The starting design is a 64-residue minibinder with two helices, set against a peptidase C39-like domain-containing protein from Burkholderia.

Target sequence: MSEVFVDNLVGMRYISQDTLSPSYCGNGFSSEAEAQAWRDRACGIACVSMILLAKLQSTPPLGTLIKEGIERQAYVPEIGWSHYGLASMLADRGIEAEVKALSGVGALIELLSLGKSAILSVAPRLTPVISNGNIKKSGHLILVHGLVLKERSPTHCIFSDPDYEQGQGNFSFRREIHDVTSFSSFRGIVV

Starting binder: NEMTMGNYKEQTKLWQKLAKEYRKLMRIYRRNKRRGASKKEVKEVYDKAQKVREKLDKIAEHFS

The structures here, and every verdict on whether binding rises, falls or holds, come from computation rather than measurement.

The binder's first helix lays Tyr8, Thr12 and Trp15 along a mostly looped stretch of the target, from Arg72 to Gly85, and reaches target Asn132 with Arg30. Both ends of the binder meet the same stretch: Met3 and Met5 rest on target Tyr84, while His62, Phe63 and Ser64 run alongside target Trp81 to Tyr84. Each candidate mutates the parent sequence, meaning the best binder so far.

## Candidate 1: His62Lys

Swapping in His62Lys is predicted to weaken binding. His62, at the end of the second helix, packs against target Tyr84 and makes a backbone hydrogen bond with target His83. The lysine variant cannot be placed reliably. A flexible, charged chain is probably a poor substitute for a flat ring beside a tyrosine.

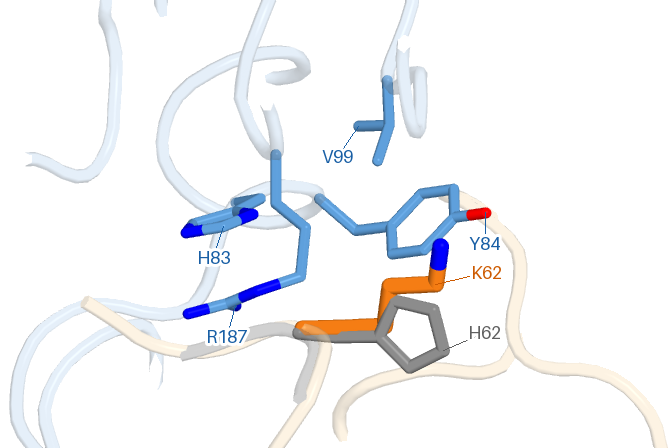
His62Lys near target His83 and Tyr84, with the old side chain gray, the new one orange and target residues blue. Here and below, any dashes link polar atoms that lie close in one sampled model; the text goes by what most predictions agree on, which may be fewer bonds.

## Candidate 2: Trp15Phe

Variant Trp15Phe behaves as a poorer binder in the model. Trp15 spans target Val76, Glu78, Ile79 and Ile135, whereas phenylalanine keeps only Val76 and Ile79. Binder Arg23 gains a salt bridge with target Glu78, but that apparently does not repay the coverage lost with the smaller ring.

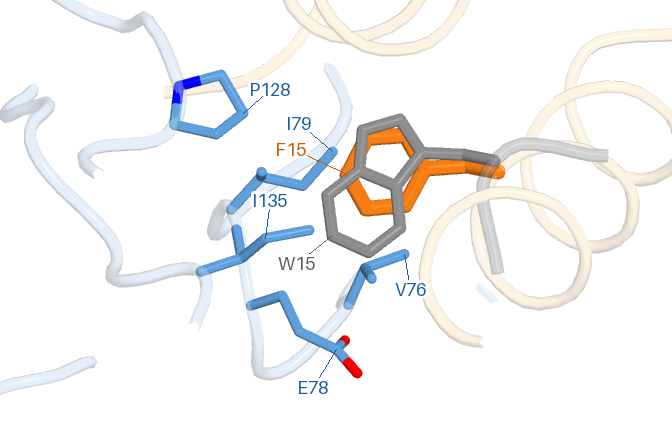
Trp15Phe with target Val76, Glu78, Ile79 and Ile135.

## Candidate 3: Phe63His

Given Phe63His, the model expects diminished binding. Phe63, in the binder's tail, sits against target Val76, Ile79, Trp81 and Ser82, a largely nonpolar patch. With histidine, the binder's position becomes uncertain. The ring is still flat, but it is smaller and carries polar nitrogens that this patch may be unable to satisfy.

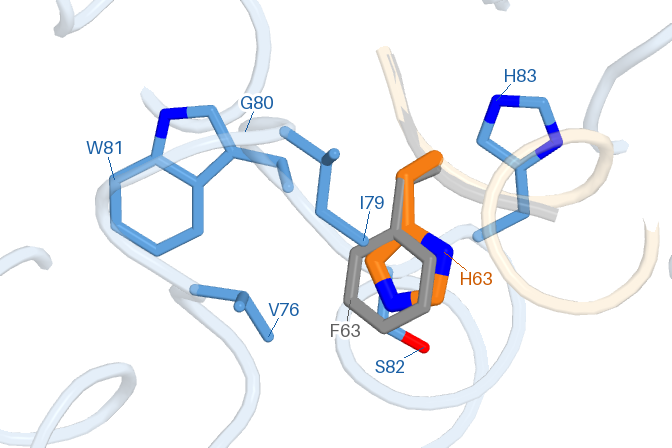
Phe63His among target Val76, Ile79, Trp81 and Ser82.

## Candidate 4: Thr12Trp

Introducing Thr12Trp leaves a much weaker predicted binder. Thr12 rests on target Val76 from the first helix, between binder Tyr8 and Trp15, and the tryptophan variant finds no dependable placement. The likely problem is space, since a bulky ring here could push the helix off the target loop.

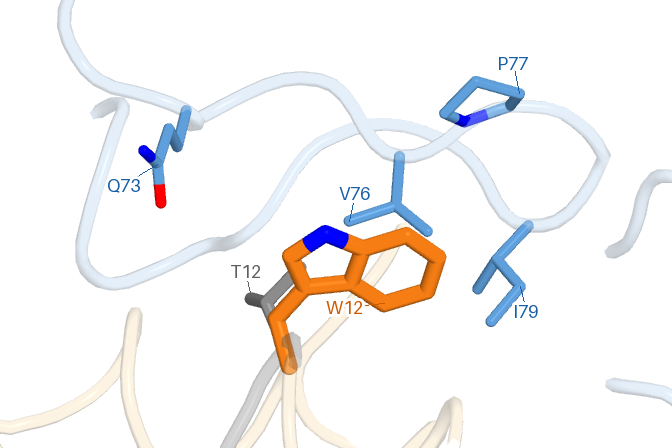
Thr12Trp beside target Gln73, Val76 and Ile79.

## Candidate 5: Tyr8Glu

The Tyr8Glu variant is modelled as severely compromised. Tyr8 lies over target Ser82, Tyr84 and Gly85 and hydrogen bonds to the backbone of target Arg72. No convincing complex emerges with glutamate. It offers no broad face to lay on this surface, and its charge is probably costly to bury, even near an arginine.

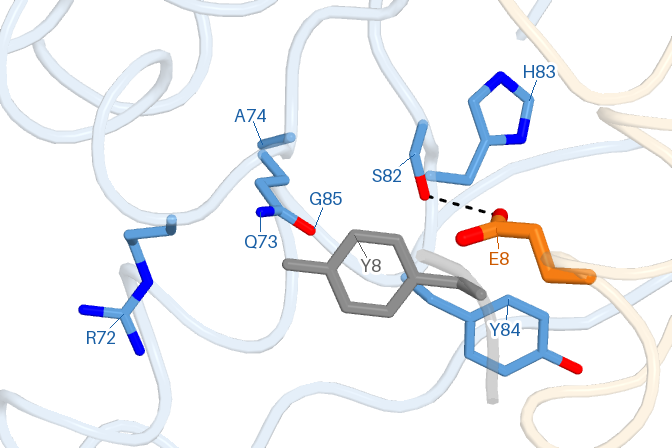
Tyr8Glu with target Arg72, Ser82, Tyr84 and Gly85.

## Candidate 6: Met3Ser and Glu61His

With Met3Ser and Glu61His together, expected binding falls sharply. Met3 packs on target Tyr84 and hydrogen bonds to it through its backbone, while the backbone of Glu61 bonds to target Arg187. The variant's placement is unreliable. Serine gives up methionine's nonpolar reach, but its effect cannot be separated from that of the histidine.

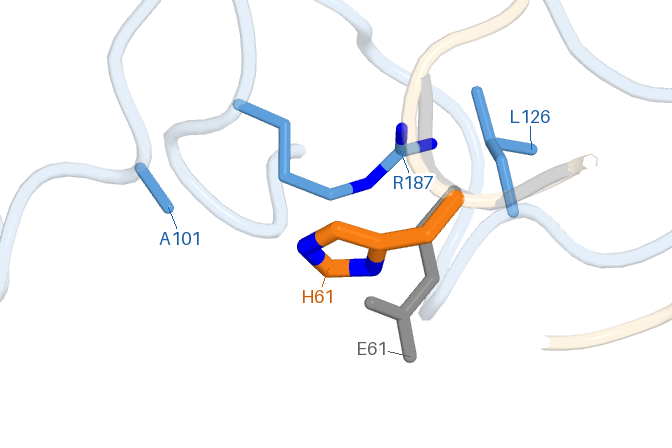
Glu61His near target Leu126 and Arg187.

## Candidate 7: Phe63Leu

Putting in Phe63Leu is predicted to make a far weaker binder. The phenylalanine's fit against target Val76, Ile79, Trp81 and Ser82 gives way to an uncertain arrangement. Leucine is hydrophobic too, so that property alone seems insufficient. Taken with histidine, this suggests the site needs size, flatness and nonpolar character together.

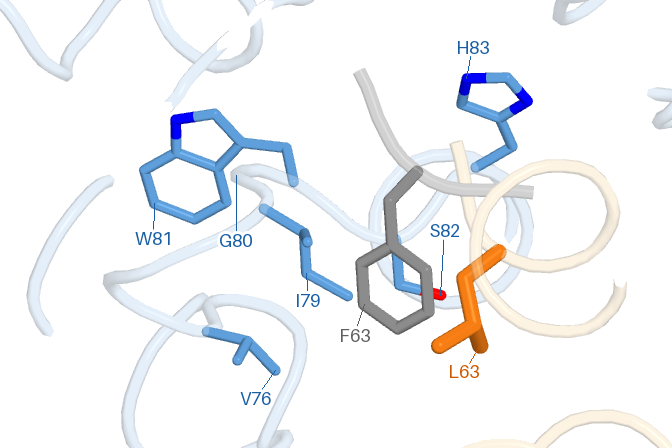
Phe63Leu laid onto the earlier design's pose, with target Val76, Ile79, Trp81 and Ser82.

## Candidate 8: Thr4Ser

Variant Thr4Ser comes out about equal to the parent sequence in predicted binding. Either residue, in the binder's opening loop, only grazes target Tyr84, so the missing methyl group probably has little to do. The backbone bond from binder Glu61 to target Arg187 also drops out, at no evident cost. The starting design remains the parent sequence.

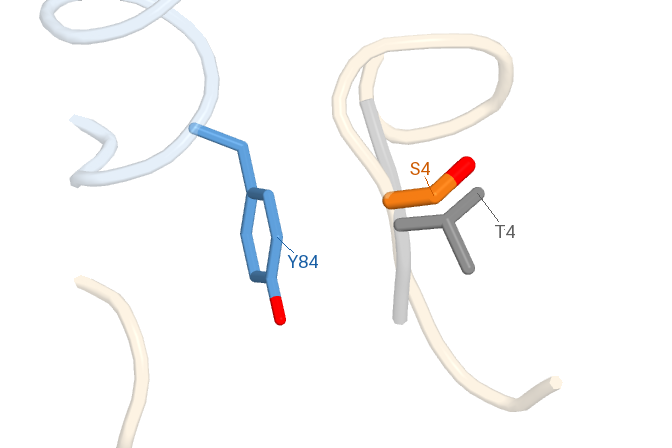
Thr4Ser next to target Tyr84.

## Candidate 9: Glu61Gln

Given Glu61Gln, the model expects improved binding. Residue 61 keeps its backbone hydrogen bond to target Arg187, and the backbone of binder Phe63 gains one to the same arginine. Removing a negative charge beside an arginine is a surprising way to gain, but the glutamate shows no salt bridge to lose. The neutral amide may let the tail settle better. Gln61 joins the parent sequence.

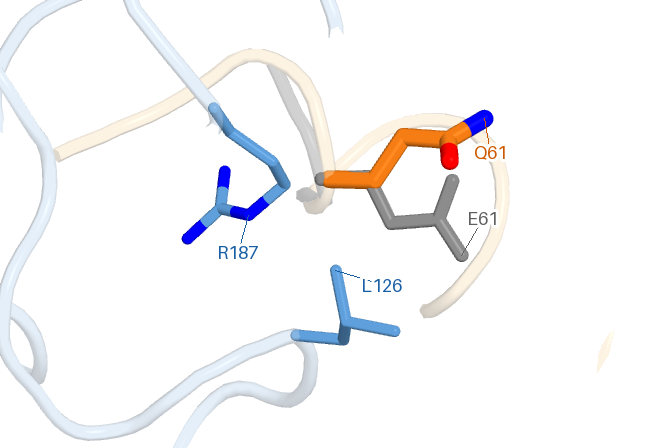
Glu61Gln with target Leu126 and Arg187.

## Candidate 10: Arg30Asn and Gln61Glu

Swapping in Arg30Asn and Gln61Glu lowers predicted binding. Arg30 hydrogen bonds to the backbone of target Asn132, while the shorter asparagine makes no lasting contact. The restored glutamate only brushes target His83 and Arg187, and the backbone bonds from binder residues 61 and 63 to Arg187 disappear. Undoing the previous gain could be explanation enough, leaving the share due to Arg30Asn unknown.

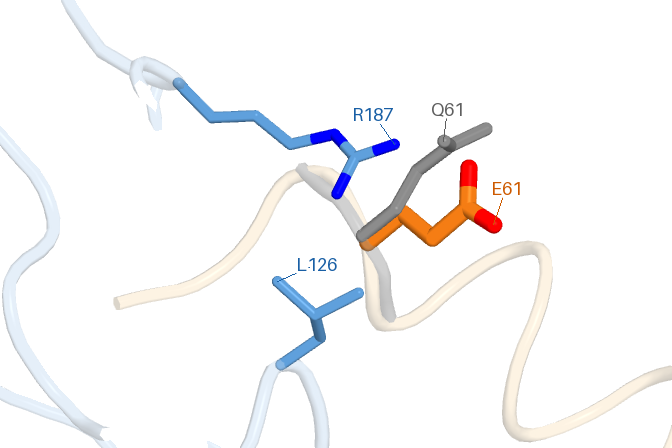
Gln61Glu beside target Leu126 and Arg187.

## Candidate 11: Trp15Tyr and Arg23Gln

The variant with Trp15Tyr and Arg23Gln is computed to be a much poorer binder. Trp15 covers target Val76, Glu78, Ile79 and Ile135, whereas Arg23 only skims target Gly133 to Ile135. The new complex is too uncertain to read. The result fits the earlier cost of a single ring at 15, though Arg23Gln may contribute.

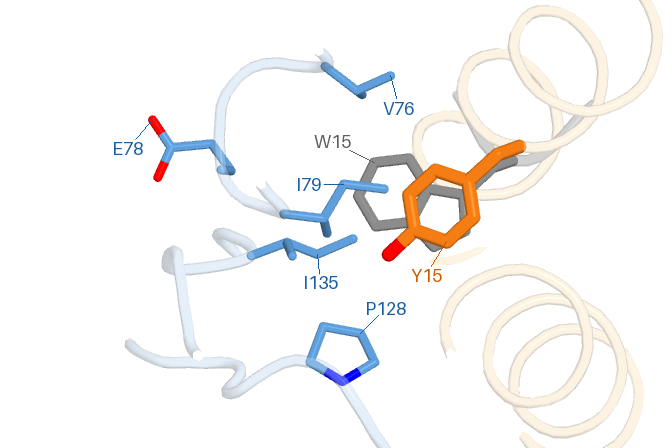
Trp15Tyr with target Val76, Glu78, Ile79 and Ile135.

## Candidate 12: Asp57Glu

With Asp57Glu, the model expects greatly diminished binding. Asp57, on the second helix, has no steady contact with the target in the parent sequence, and glutamate just reaches target Ile130. The charge is unchanged and the chain is only one methylene longer. The contacts do not explain so large a drop.

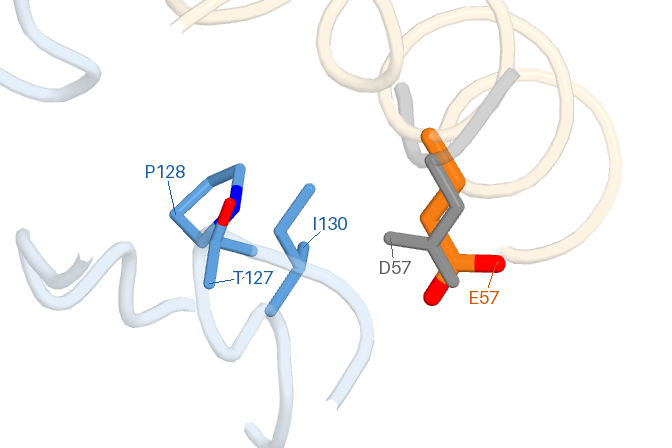
Asp57Glu near target Thr127, Pro128 and Ile130.

## Candidate 13: Ser64Phe

Introducing Ser64Phe makes for far weaker predicted binding. Ser64, the binder's last residue, bonds to the backbone of target Trp81 through both its hydroxyl and its own backbone. Its backbone also bonds to target His83, Ser121 and Arg187, and it rests on target Gly139. The phenylalanine variant has no trustworthy placement, probably because the ring removes the hydroxyl and crowds a tight polar site.

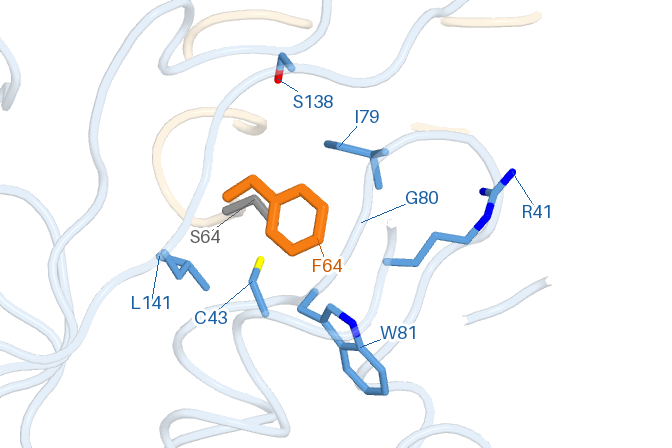
Ser64Phe with target Arg41, Cys43, Trp81 and Leu141.

## Candidate 14: His62Tyr

Variant His62Tyr behaves as an improved binder in the model. Tyrosine keeps both the backbone bond with target His83 and the packing on target Tyr84, although the bond from binder Phe63 to target Arg187 is lost. No new contact accounts for the gain. A larger ring may simply suit Tyr84 better, which agrees with lysine's poor showing. Tyr62 is carried forward alongside Gln61.

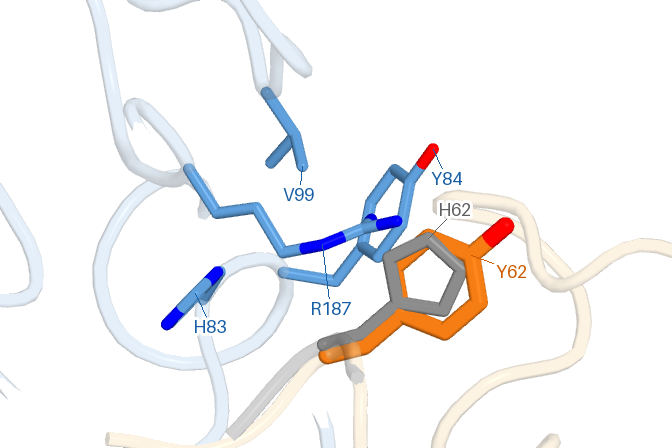
His62Tyr with target His83, Tyr84, Val99 and Arg187.

## Candidate 15: Arg23Ala and Phe63Asn

Given Arg23Ala and Phe63Asn, expected binding is greatly reduced. Arg23 makes only glancing contact with target Glu78, Gly133 and Ile135, while Phe63 fills the patch around target Val76, Ile79 and Trp81. The variant cannot be positioned with confidence. Small, polar asparagine is the likelier cause, given the single mutations at 63, but it is not tested alone.

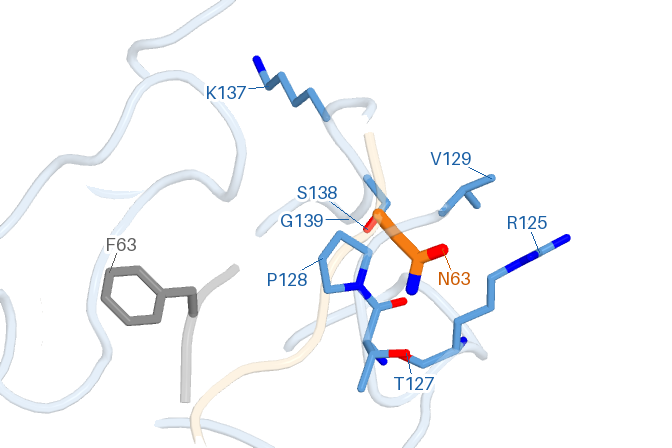
Phe63Asn laid onto the earlier design's pose, with target Arg125, Pro128, Lys137 and Gly139.

## Candidate 16: Tyr8Trp and Gln50Met

Swapping in Tyr8Trp and Gln50Met yields a stronger predicted binder. Trp8 gives up tyrosine's hydrogen bond to target Arg72 but spreads across target Arg72, Gln73, Ala74 and Ser82 as well as Tyr84 and Gly85. Binder Arg30 gains packing on target Asn132, while binder Lys9 loses it on target Gln73. Residue 50, on the second helix, has no steady target contact in either form.

The wider ring is a plausible explanation, but methionine could help indirectly, for instance through the binder's fold, and neither is tested alone. Both enter the parent sequence.

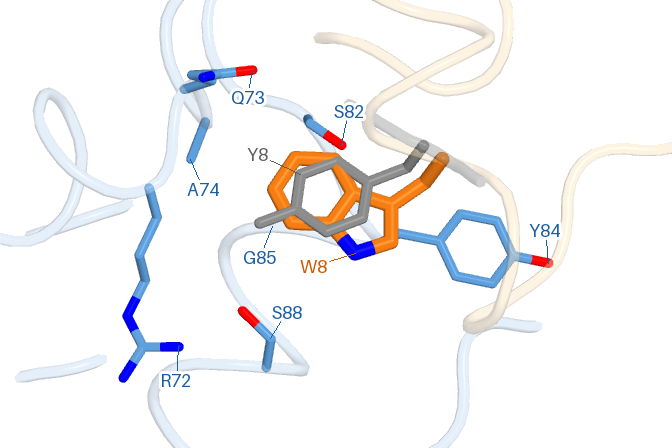
Tyr8Trp with target Arg72, Gln73, Ala74, Ser82, Tyr84 and Gly85.

## Candidate 17: Lys13Ser and Phe63Val

The variant carrying Lys13Ser and Phe63Val is modelled as badly compromised. Serine loses the faint contact of Lys13 with target Gln73. Valine touches all of phenylalanine's partners plus target Gly80, and binder Thr12 and Tyr62 gain packing on target Val76 and Val99, respectively. However, binder Trp8 loses target Arg72, and binder Trp15 loses target Val76 and Glu78. The binder may be shifting to seat the smaller valine at the tryptophans' expense, though Lys13Ser could share the blame. Neither mutation is kept.

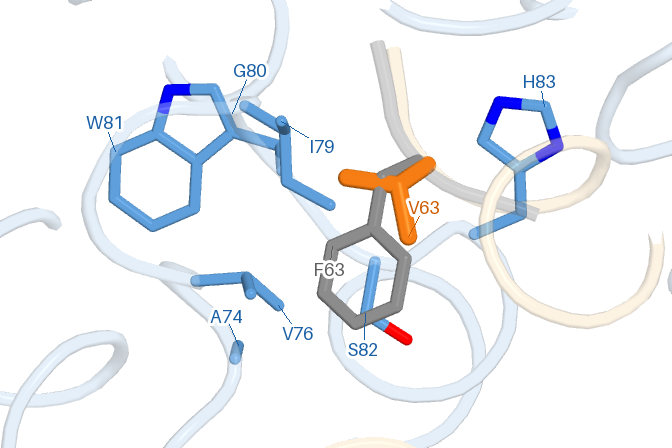
Phe63Val among target Val76, Ile79, Gly80, Trp81 and Ser82.

## What the target wants

The best design is candidate 16, which carries Tyr8Trp, Gln50Met, Glu61Gln and His62Tyr. Its modelled interface is confident, and its predicted binding is far better than the starting design's.

Final sequence: NEMTMGNWKEQTKLWQKLAKEYRKLMRIYRRNKRRGASKKEVKEVYDKAMKVREKLDKIAQYFS

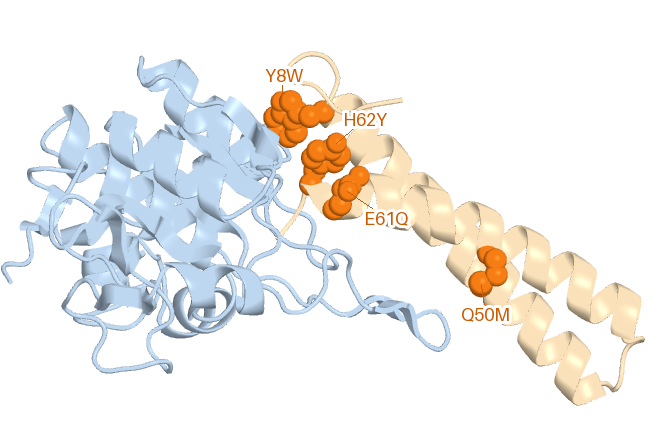
The whole final complex, with the target pale blue, the binder pale orange and the side chains that differ from the start as orange spheres.

The predictions favor broad aromatic side chains along the target's Arg72 to Gly85 stretch. Binder position 8 carries tryptophan in the best design, position 15 prefers tryptophan to a single ring, and position 62 does best with tyrosine against target Tyr84. Position 63 favors phenylalanine against target Val76, Ile79 and Trp81, since every candidate replacing it fares worse.

Around those rings, the models favor a small, polar Ser64 bonding to target Trp81, His83 and Ser121, and a neutral Gln61, which in the final complex hydrogen bonds to target Arg187. Binder Met3 and Met5 cover target Tyr84, Arg30 reaches target Asn132, and Tyr22, Arg53 and Leu56 meet target Ile130, though none of these is tested alone.

The predictions argue against large rings at 12 or 64, glutamate at 8, lysine at 62 and smaller side chains at 15 or 63. They also favor keeping Asp57, where even glutamate is costly for reasons the contacts leave open.